The target is the UPF0301 protein Mmc1_0726 from Magnetococcus marinus.

Target sequence: MKFATLAGKFLIAVPSLADPFFERTVLYLCAHNEDGALGLVINQPLDTTMSQMAGYLELDWQRPGVDRVYMGGPVSPEQGFVLFEQALDLPGIMMLPDDLYMGTNPDIIRLMGRAGAQERFLFALGYAGWEAGQLEHELQENSWLVCDAQRSILFDMGYAQRWEAAIRSMGIDPALLVDASHGFAN

Starting binder: MATHKFKSKEEFLRVMKFFFKLLNAAIEKLEEAEDDEEEIEEALEFFEEIMEWIEYYYERFKQ

Co-folded model of the target and the binder:
């Protein structure tokens, strides 16, 4: 029987999720197979920008503006990951569904950060990891909603709107989801 | 697993050294603010954010 991968989907934290790190989070699931899973939180920014952090992160960043640095998850927060749309011939790049890419090579950052650059990207520190079988167990316990990843949610929308937008993309009213969790607390 | 558990003391130390570097960045931001109340508040908010992450990782290592 073929493994039913969720790679390329969003995982949406349900309001009753116990771990406060993931409260109201959306993750892009980069990898999901029999050995486990890897995802990046896409709506948890640090209170700083790429320009402000470049020297401290040892990044070559010349693009002006307010591009944010995200906390992608609790594992290896010193490691940077870039989600981007260009097929680059560089080492350390993972091909994702629908012509999306994830990479760790510093030359990706240099390209995204050049003066006048307009490429869309998300830069994350750290990742969320699942051991073999763990994501499947958490799904059985209703810890996550799963939906198709929308490019507009990932790159165009402000981070604060992503959780509700992902829920709405499923045809679900976020207010009804929140009301149900509060209404049955007793 | 979505939650983090450290595999070694060396992993914990590497993570703490990274956040110490970020804490230094927040301190430098505060130094550069001089008497600008808005810049001071921004620097303190970043400082507090880094302290919350440090606490998160400390609690995970302690377990």
């Amino acid at each position: 029987m073929k493994f039913a991968t969720l790679a390329g989907k969003f995982l949406i934290a349900v309001p009753s999720l116990a771990d406060p790190f993931f409260e109201r989070t959306v993750l892009y699931l980069c990898a999901h197979n029999e050995d486990g899973a890897l995802g990046l939180v896409i709506n948890q920014p640090l209170d700083t920008t790429m320009s402000q952090m470049a020297g401290y992160l040892e990044l070559d960043w010349q693009r002006p503006g307010v591009d944010r640095v995200y906390m992608g998850g609790p594992v290896s927060p010193e490691q940077g990951f870039v989600l981007f749309e260009q097929a680059l011939d560089l080492p350390g790049i993972m091909m994702l569904p629908d012509d999306l890419y994830m990479g760790t090579n510093p030359d990706i950052i240099r390209l995204m950060g050049r003066a006048g650059a307009q490429e869309r990207f998300l830069f994350a520190l750290g990742y969320a990891g699942w051991e073999a079988g763990q994501l499947e167990h958490e799904l059985q316990e209703n810890s996550w909603l799963v939906c198709d990843a929308q490019r507009s949610i990932l790159f165009d929308m402000g981070y604060a709107q992503r959780w509700e937008a992902a829920i709405r993309s499923m045809g679900i009213d976020p207010a009804l989801l929140v009301d149900a969790s509060h209404g049955f607390a007793n | 697993m979505a939650t983090h558990k450290f595999k070694s003391k060396e992993e914990f130390l590497r993570v703490m050294k990274f956040f110490f570097k970020l804490l230094n960045a927040a301190i430098e931001k505060l130094e550069e603010a001089e008497d600008d109340e808005e810049e001071i508040e921004e620097a303190l908010e970043f400082f507090e954010e880094i302290m919350e992450w440090i606490e998160y990782y400390y609690e995970r290592f302690k377990q």

All structures and binding effects here were computed, not measured.

## Variant 1

Binder Met1 went to Glu, Thr3 to Lys and Arg14 to His. Met1 and Thr3, in the N-terminal loop, only grazed the target, while Arg14 in helix 1 formed a salt bridge with target Glu78. Predicted binding was greatly reduced, and no reliable pose emerged. Losing the salt bridge is a plausible cause, but the edits were not separated. The starting design remained the template, the best design so far.

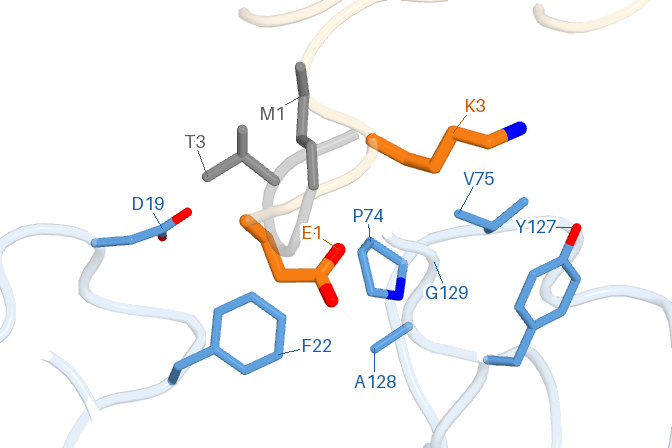
Met1 to Glu and Thr3 to Lys near target Asp19, Phe22 and Gly129, with old side chains gray, new ones orange and target residues blue. Throughout, dashed lines are the polar contacts of just the one model drawn; the discussion ignores those that don't recur across predictions.

## Variant 2

Binder Trp53, in helix 2 against target Phe21, Gln44 and Met71, became Phe. Predicted binding was essentially unchanged, so Trp stayed. The smaller ring kept Met71 and reached target Leu46, suggesting that either aromatic can serve here.

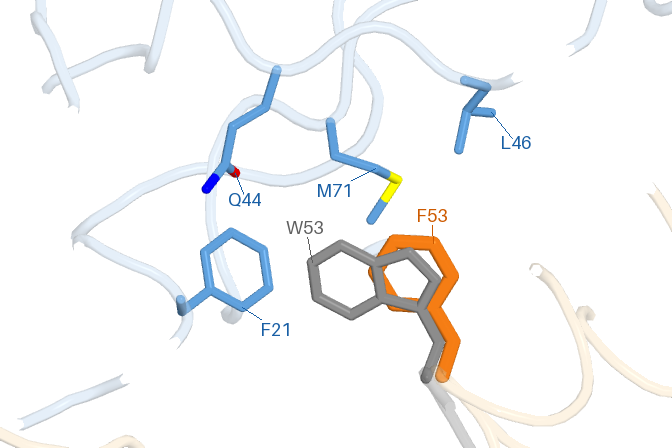
Trp53 to Phe beside target Phe21, Gln44, Leu46 and Met71.

## Variant 3

The edit was Phe46 to Ala, in helix 2, where the ring rested on target Thr48 and Met53. Computed binding fell sharply, leaving no trustworthy pose, and the edit was dropped. A methyl group probably cannot fill the space of a ring that anchors this helix.

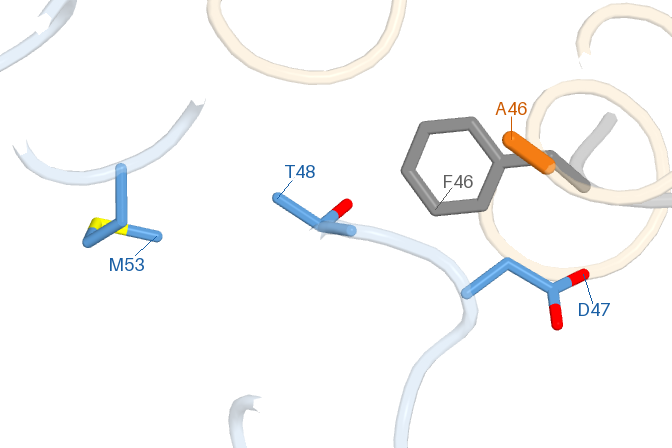
Phe46 to Ala near target Asp47, Thr48 and Met53.

## Variant 4

Binder Ala43, a helix 2 residue with no consistent target contact, became His. Predicted binding improved, making this the new template. His43 lay against target Tyr56 and hydrogen-bonded to it; a polar ring likely suits tyrosine because it can do both. Binder Lys29 also reached that tyrosine, Glu42 met target Gln52, and Leu22 traded target Met53 for Leu57.

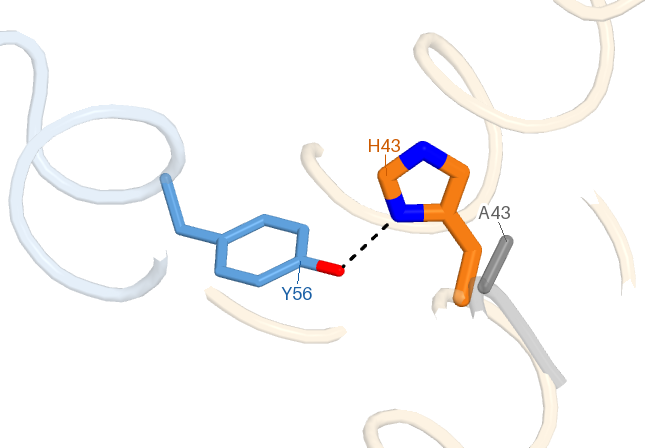
Ala43 to His beside target Tyr56.

## Variant 5

This variant combined Met1 to Pro with Ala25 to Gly. In the template, Met1 touched target Phe22, Gly129 and Trp130, with a backbone hydrogen bond to Glu138. Ala25, in helix 1, touched target Tyr56.

The calculation favored the pair, and both were carried forward. Pro1 sat against target Phe22, Ala128, Trp130 and Trp144, its backbone bonding to Gln134, while Gly25 only brushed target Tyr56. Binder Ala2 gained backbone hydrogen bonds to Gly129 and Gln134. Proline's rigid ring may suit this aromatic cluster, though neither edit was tested alone.

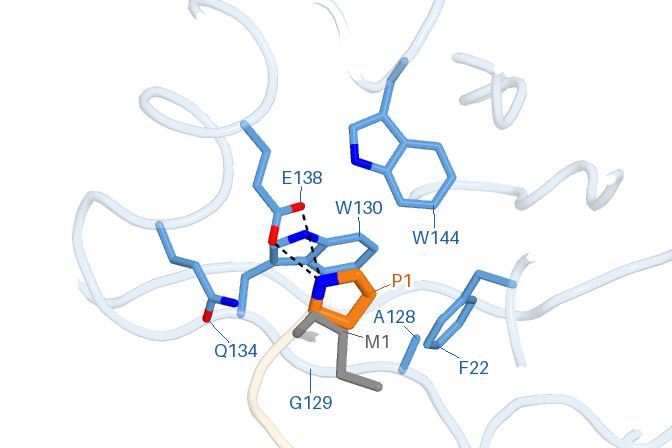
Met1 to Pro among target Phe22, Trp130, Gln134 and Trp144.

## Variant 6

Binder Glu28, in helix 1 near the like charge of target Glu58, was switched to Lys. Computed binding hardly moved, and the template stood. Lys28 did form a salt bridge with Glu58, but such pairs may gain little when water competes for both charges.

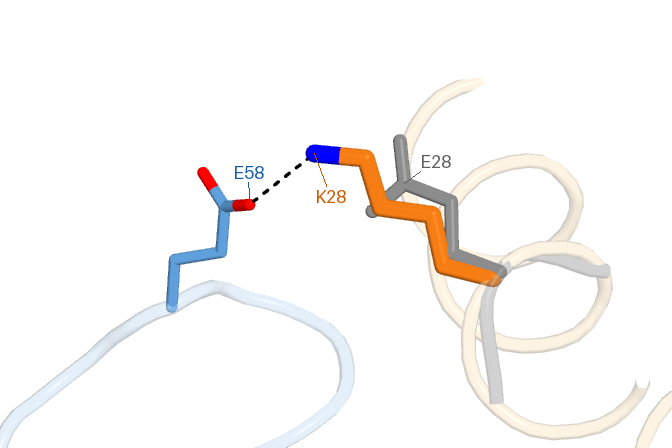
Glu28 to Lys beside target Glu58.

## Variant 7

Lys62 to Leu altered the end of helix 2, where the binder had no lasting target contact. The edit was predicted to be harmless but was not kept. Leu made no steady contact either, which probably explains the indifference.

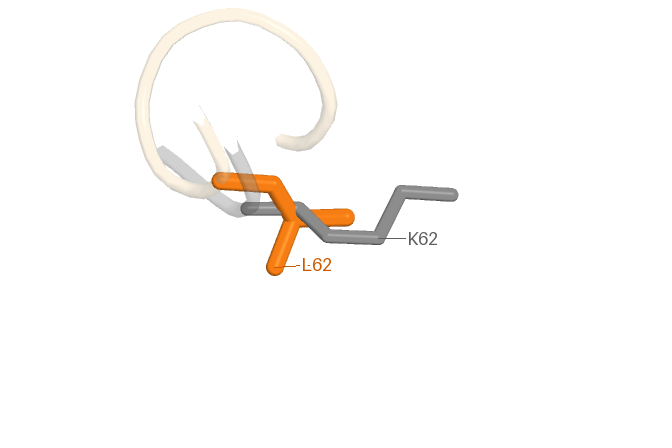
Lys62 to Leu, with no target residue close enough to draw.

## Variant 8

Here the edits were Phe18 to Leu, Phe46 to Met and Glu49 to Lys. Binder Phe18, in helix 1, spanned target Leu57, Pro77, Glu78 and Leu125. Phe46 covered target Thr48, Met53 and Tyr56, while Glu49 in helix 2 lay along Leu46 and Asp47 and hydrogen-bonded to the Asp47 backbone.

Predicted binding was reduced, and the set was discarded. The pose shifted: Leu18 retained only Glu78, Met46 moved to target Leu46 and Asp47, and Lys49 lost the hydrogen bond. Reduced hydrophobic coverage and the missing bond could both have contributed.

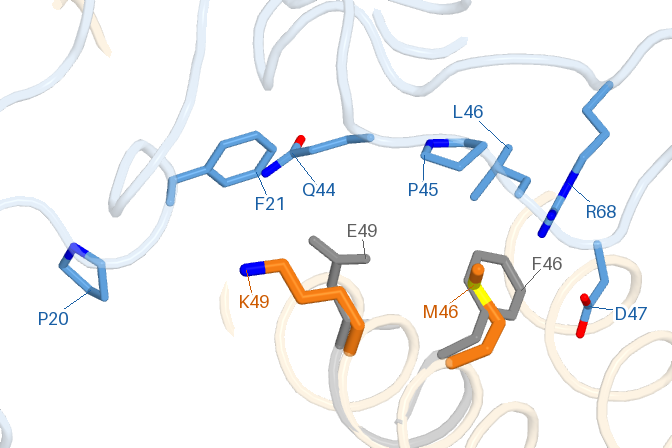
Phe46 to Met and Glu49 to Lys near target Gln44, Leu46 and Asp47.

## Variant 9

Binder His4 became Phe, Ala26 became Ile and Glu49 became Gln. His4, in the loop, touched target Pro74; Ala26, in helix 1, touched target Tyr56; and Glu49 held the Asp47 backbone.

Computed binding went up, and all three entered the template. Phe4 covered both Pro74 and Val75, Ile26 offered target Tyr56 a larger nonpolar surface, and Gln49 preserved the hydrogen bond without a negative charge beside Asp47. Binder Phe46 also gained target Leu46 and Asp47. Any of these could have helped.

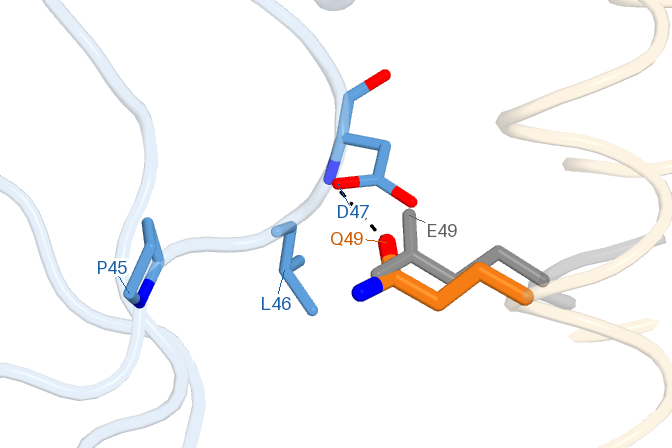
Glu49 to Gln beside target Pro45, Leu46 and Asp47.

## Variant 10

Ala2 to Gly was paired with Ile27 to Leu. Binder Ala2 now only skimmed target Gln134 and Glu138, and Ile27 in helix 1 had no regular contact. The calculation showed no real preference, so the template was retained. Gly2 stayed marginal and Leu27 stayed off the target, apparently leaving little to gain or lose.

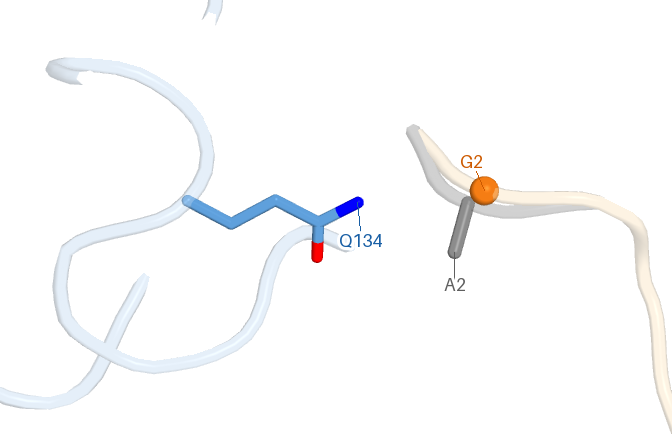
Ala2 to Gly near target Gln134.

## Variant 11

Ala2 to Gly came with Arg60 to Val, near the end of helix 2. Binder Arg60 had paired with target Asp19 in the starting design but had no steady partner in this template. Predicted binding stayed level, and neither edit was adopted. Val60 found no partner either, so the arginine seemed dispensable by this stage.

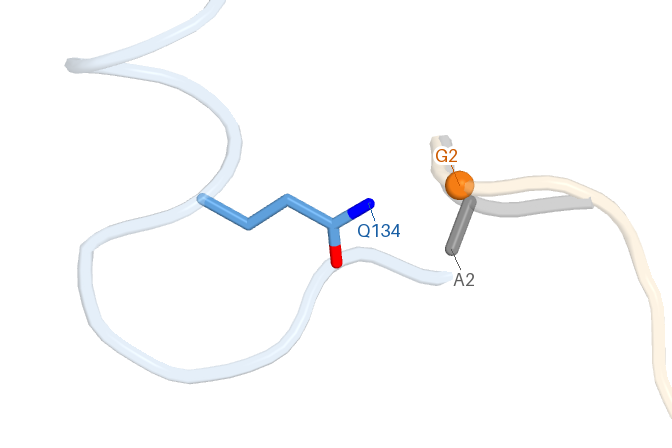
Ala2 to Gly, shown with target Gln134.

## Variant 12

Ala2 to Gly was tried alone, removing the binder methyl near target Gln134 and Glu138. Again predicted binding was unchanged, and Ala stayed. Gly2 faintly touched those residues and Asp19, so the methyl probably contributed little.

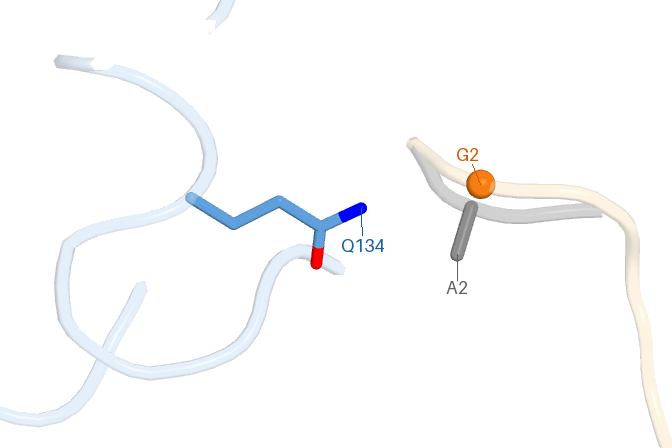
The single edit Ala2 to Gly beside target Gln134.

## Variant 13

Helix 2 received Glu45 to Asn and Gln49 to Arg. Binder Glu45 lay against target Asp47 despite their like charges, and Gln49 bonded to that residue's backbone.

The pair was strongly disfavored by the calculation and rejected. In a shifted pose, Asn45 lost contact, Arg49 bonded to the target Phe21 backbone instead, and binder Leu22 left Met53 and Leu57. As with Lys, a long cation at 49 may fit poorly despite the nearby acid, although neither was tried alone.

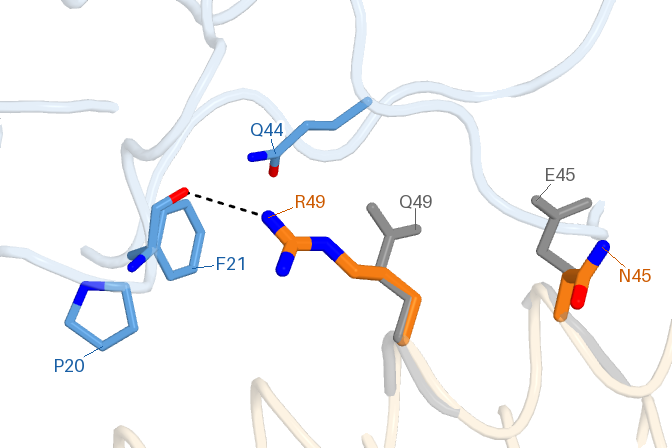
Gln49 to Arg and Glu45 to Asn, with target Pro20, Phe21 and Gln44.

## Variant 14

Binder Pro1 returned to Met, and Val15 in helix 1 became Leu. Pro1 had nestled against target Phe22, Trp130 and Trp144, and Val15 against Pro77.

Computed binding dropped steeply, and the template was kept. Met1 missed Trp144. Leu15 still touched Pro77, but binder Phe19 lost it and Trp53 lost target Phe21. Earlier templates tolerated Met1, so crowding by Leu15 may have contributed alongside the loss of proline.

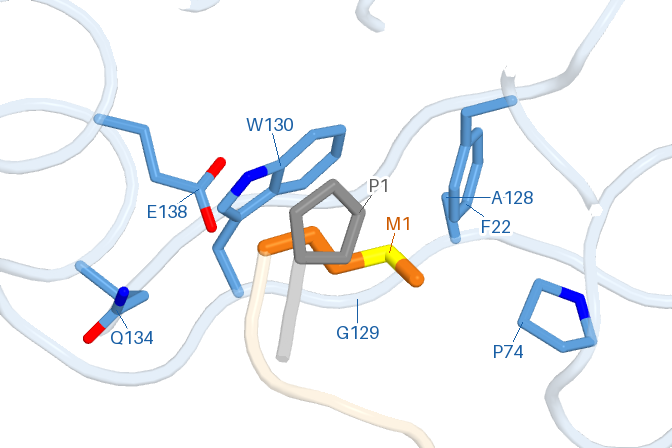
Pro1 to Met near target Phe22, Ala128, Trp130 and Glu138.

## Variant 15

The binder's own Tyr56, in helix 2 against target Phe21, became Asn. This was predicted to be harmful and was not kept. Asn56 made no steady contact, binder Trp53 lost Phe21, and both Phe4's contact with target Pro74 and Tyr57's hydrogen bond to it disappeared. The ring probably supported its neighbours as well as covering Phe21.

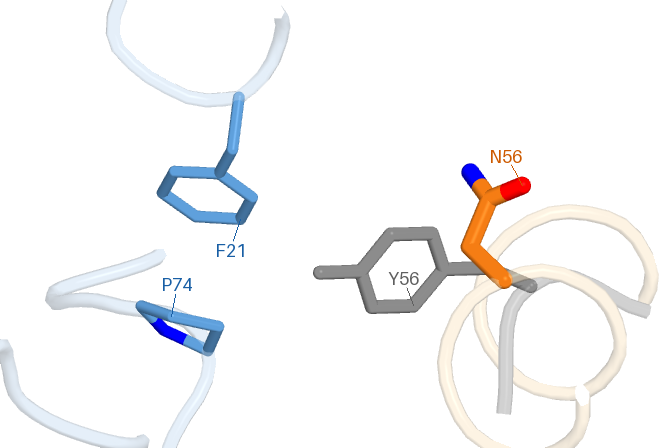
Binder Tyr56 to Asn near target Phe21 and Pro74.

## Variant 16

Glu28 to Lys, Glu45 to Ala and Glu52 to Arg removed three binder acids. Glu28 sat near target Glu58, Glu45 touched Asp47, and Glu52 in helix 2 had no stable contact. Predicted binding was about the same, leaving the template in place. Lys28 again bridged to Glu58, while Ala45 and Arg52 only brushed Asp47, suggesting that these peripheral charges mattered little.

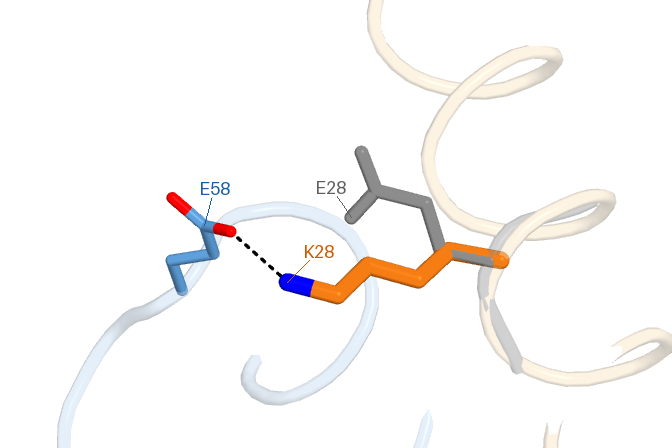
Glu28 to Lys, shown with target Glu58.

## Variant 17

Binder Phe18 went to Lys, Leu22 to Trp and Phe46 to Tyr. Phe18 bridged target Leu57, Pro77, Glu78 and Leu125, and Leu22 in helix 1 touched Met53 and Leu57. Phe46 contacted target Leu46, Asp47, Thr48, Met53 and Tyr56.

The calculation heavily disfavored the combination and gave no dependable pose, so it was dropped. A buried charge, extra bulk or an unpaired hydroxyl could each have disrupted this largely nonpolar patch.

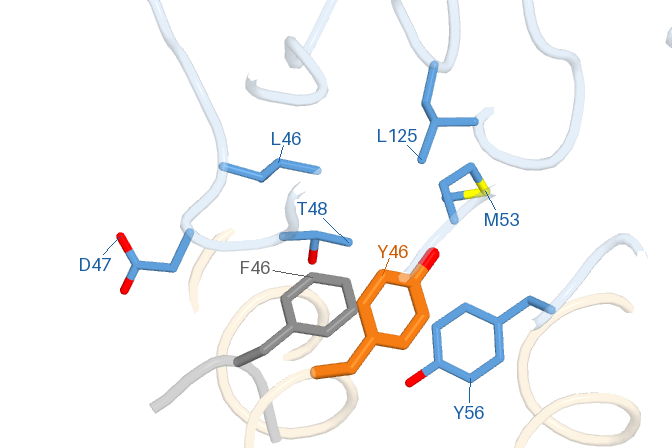
Phe46 to Tyr among target Leu46, Thr48, Met53 and Tyr56.

## The resulting design

Variant 9 was the best overall, with a confidently modelled interface and much better predicted binding than the start. It carried Met1 to Pro, His4 to Phe, Ala25 to Gly, Ala26 to Ile, Ala43 to His and Glu49 to Gln.

Final binder: PATFKFKSKEEFLRVMKFFFKLLNGIIEKLEEAEDDEEEIEEHLEFFEQIMEWIEYYYERFKQ

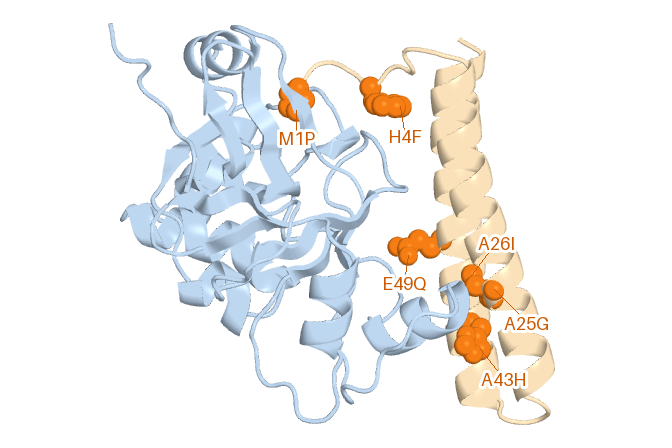
The final complex, with the target pale blue, the binder pale orange and side chains changed from the start as orange spheres.

The predictions favor aromatic and other nonpolar side chains across this site. Single edits support binder Phe46 over target Met53, His43 against target Tyr56, and binder Tyr56 over target Phe21; position 53 accepted Trp or Phe. Grouped edits suggest keeping Pro1 by the target's tryptophans, Phe4 and Val15 along Pro74 to Pro77, Phe18 and Leu22 by Leu57, Ile26 by target Tyr56, Arg14 by Glu78, and Gln49 on the Asp47 backbone.

The calculations argue against replacing the rings at binder positions 46 and 56 with small side chains and, less certainly, against Lys at 18 or Lys or Arg at 49. Matching charges at the edge of the interface brought no predicted gain.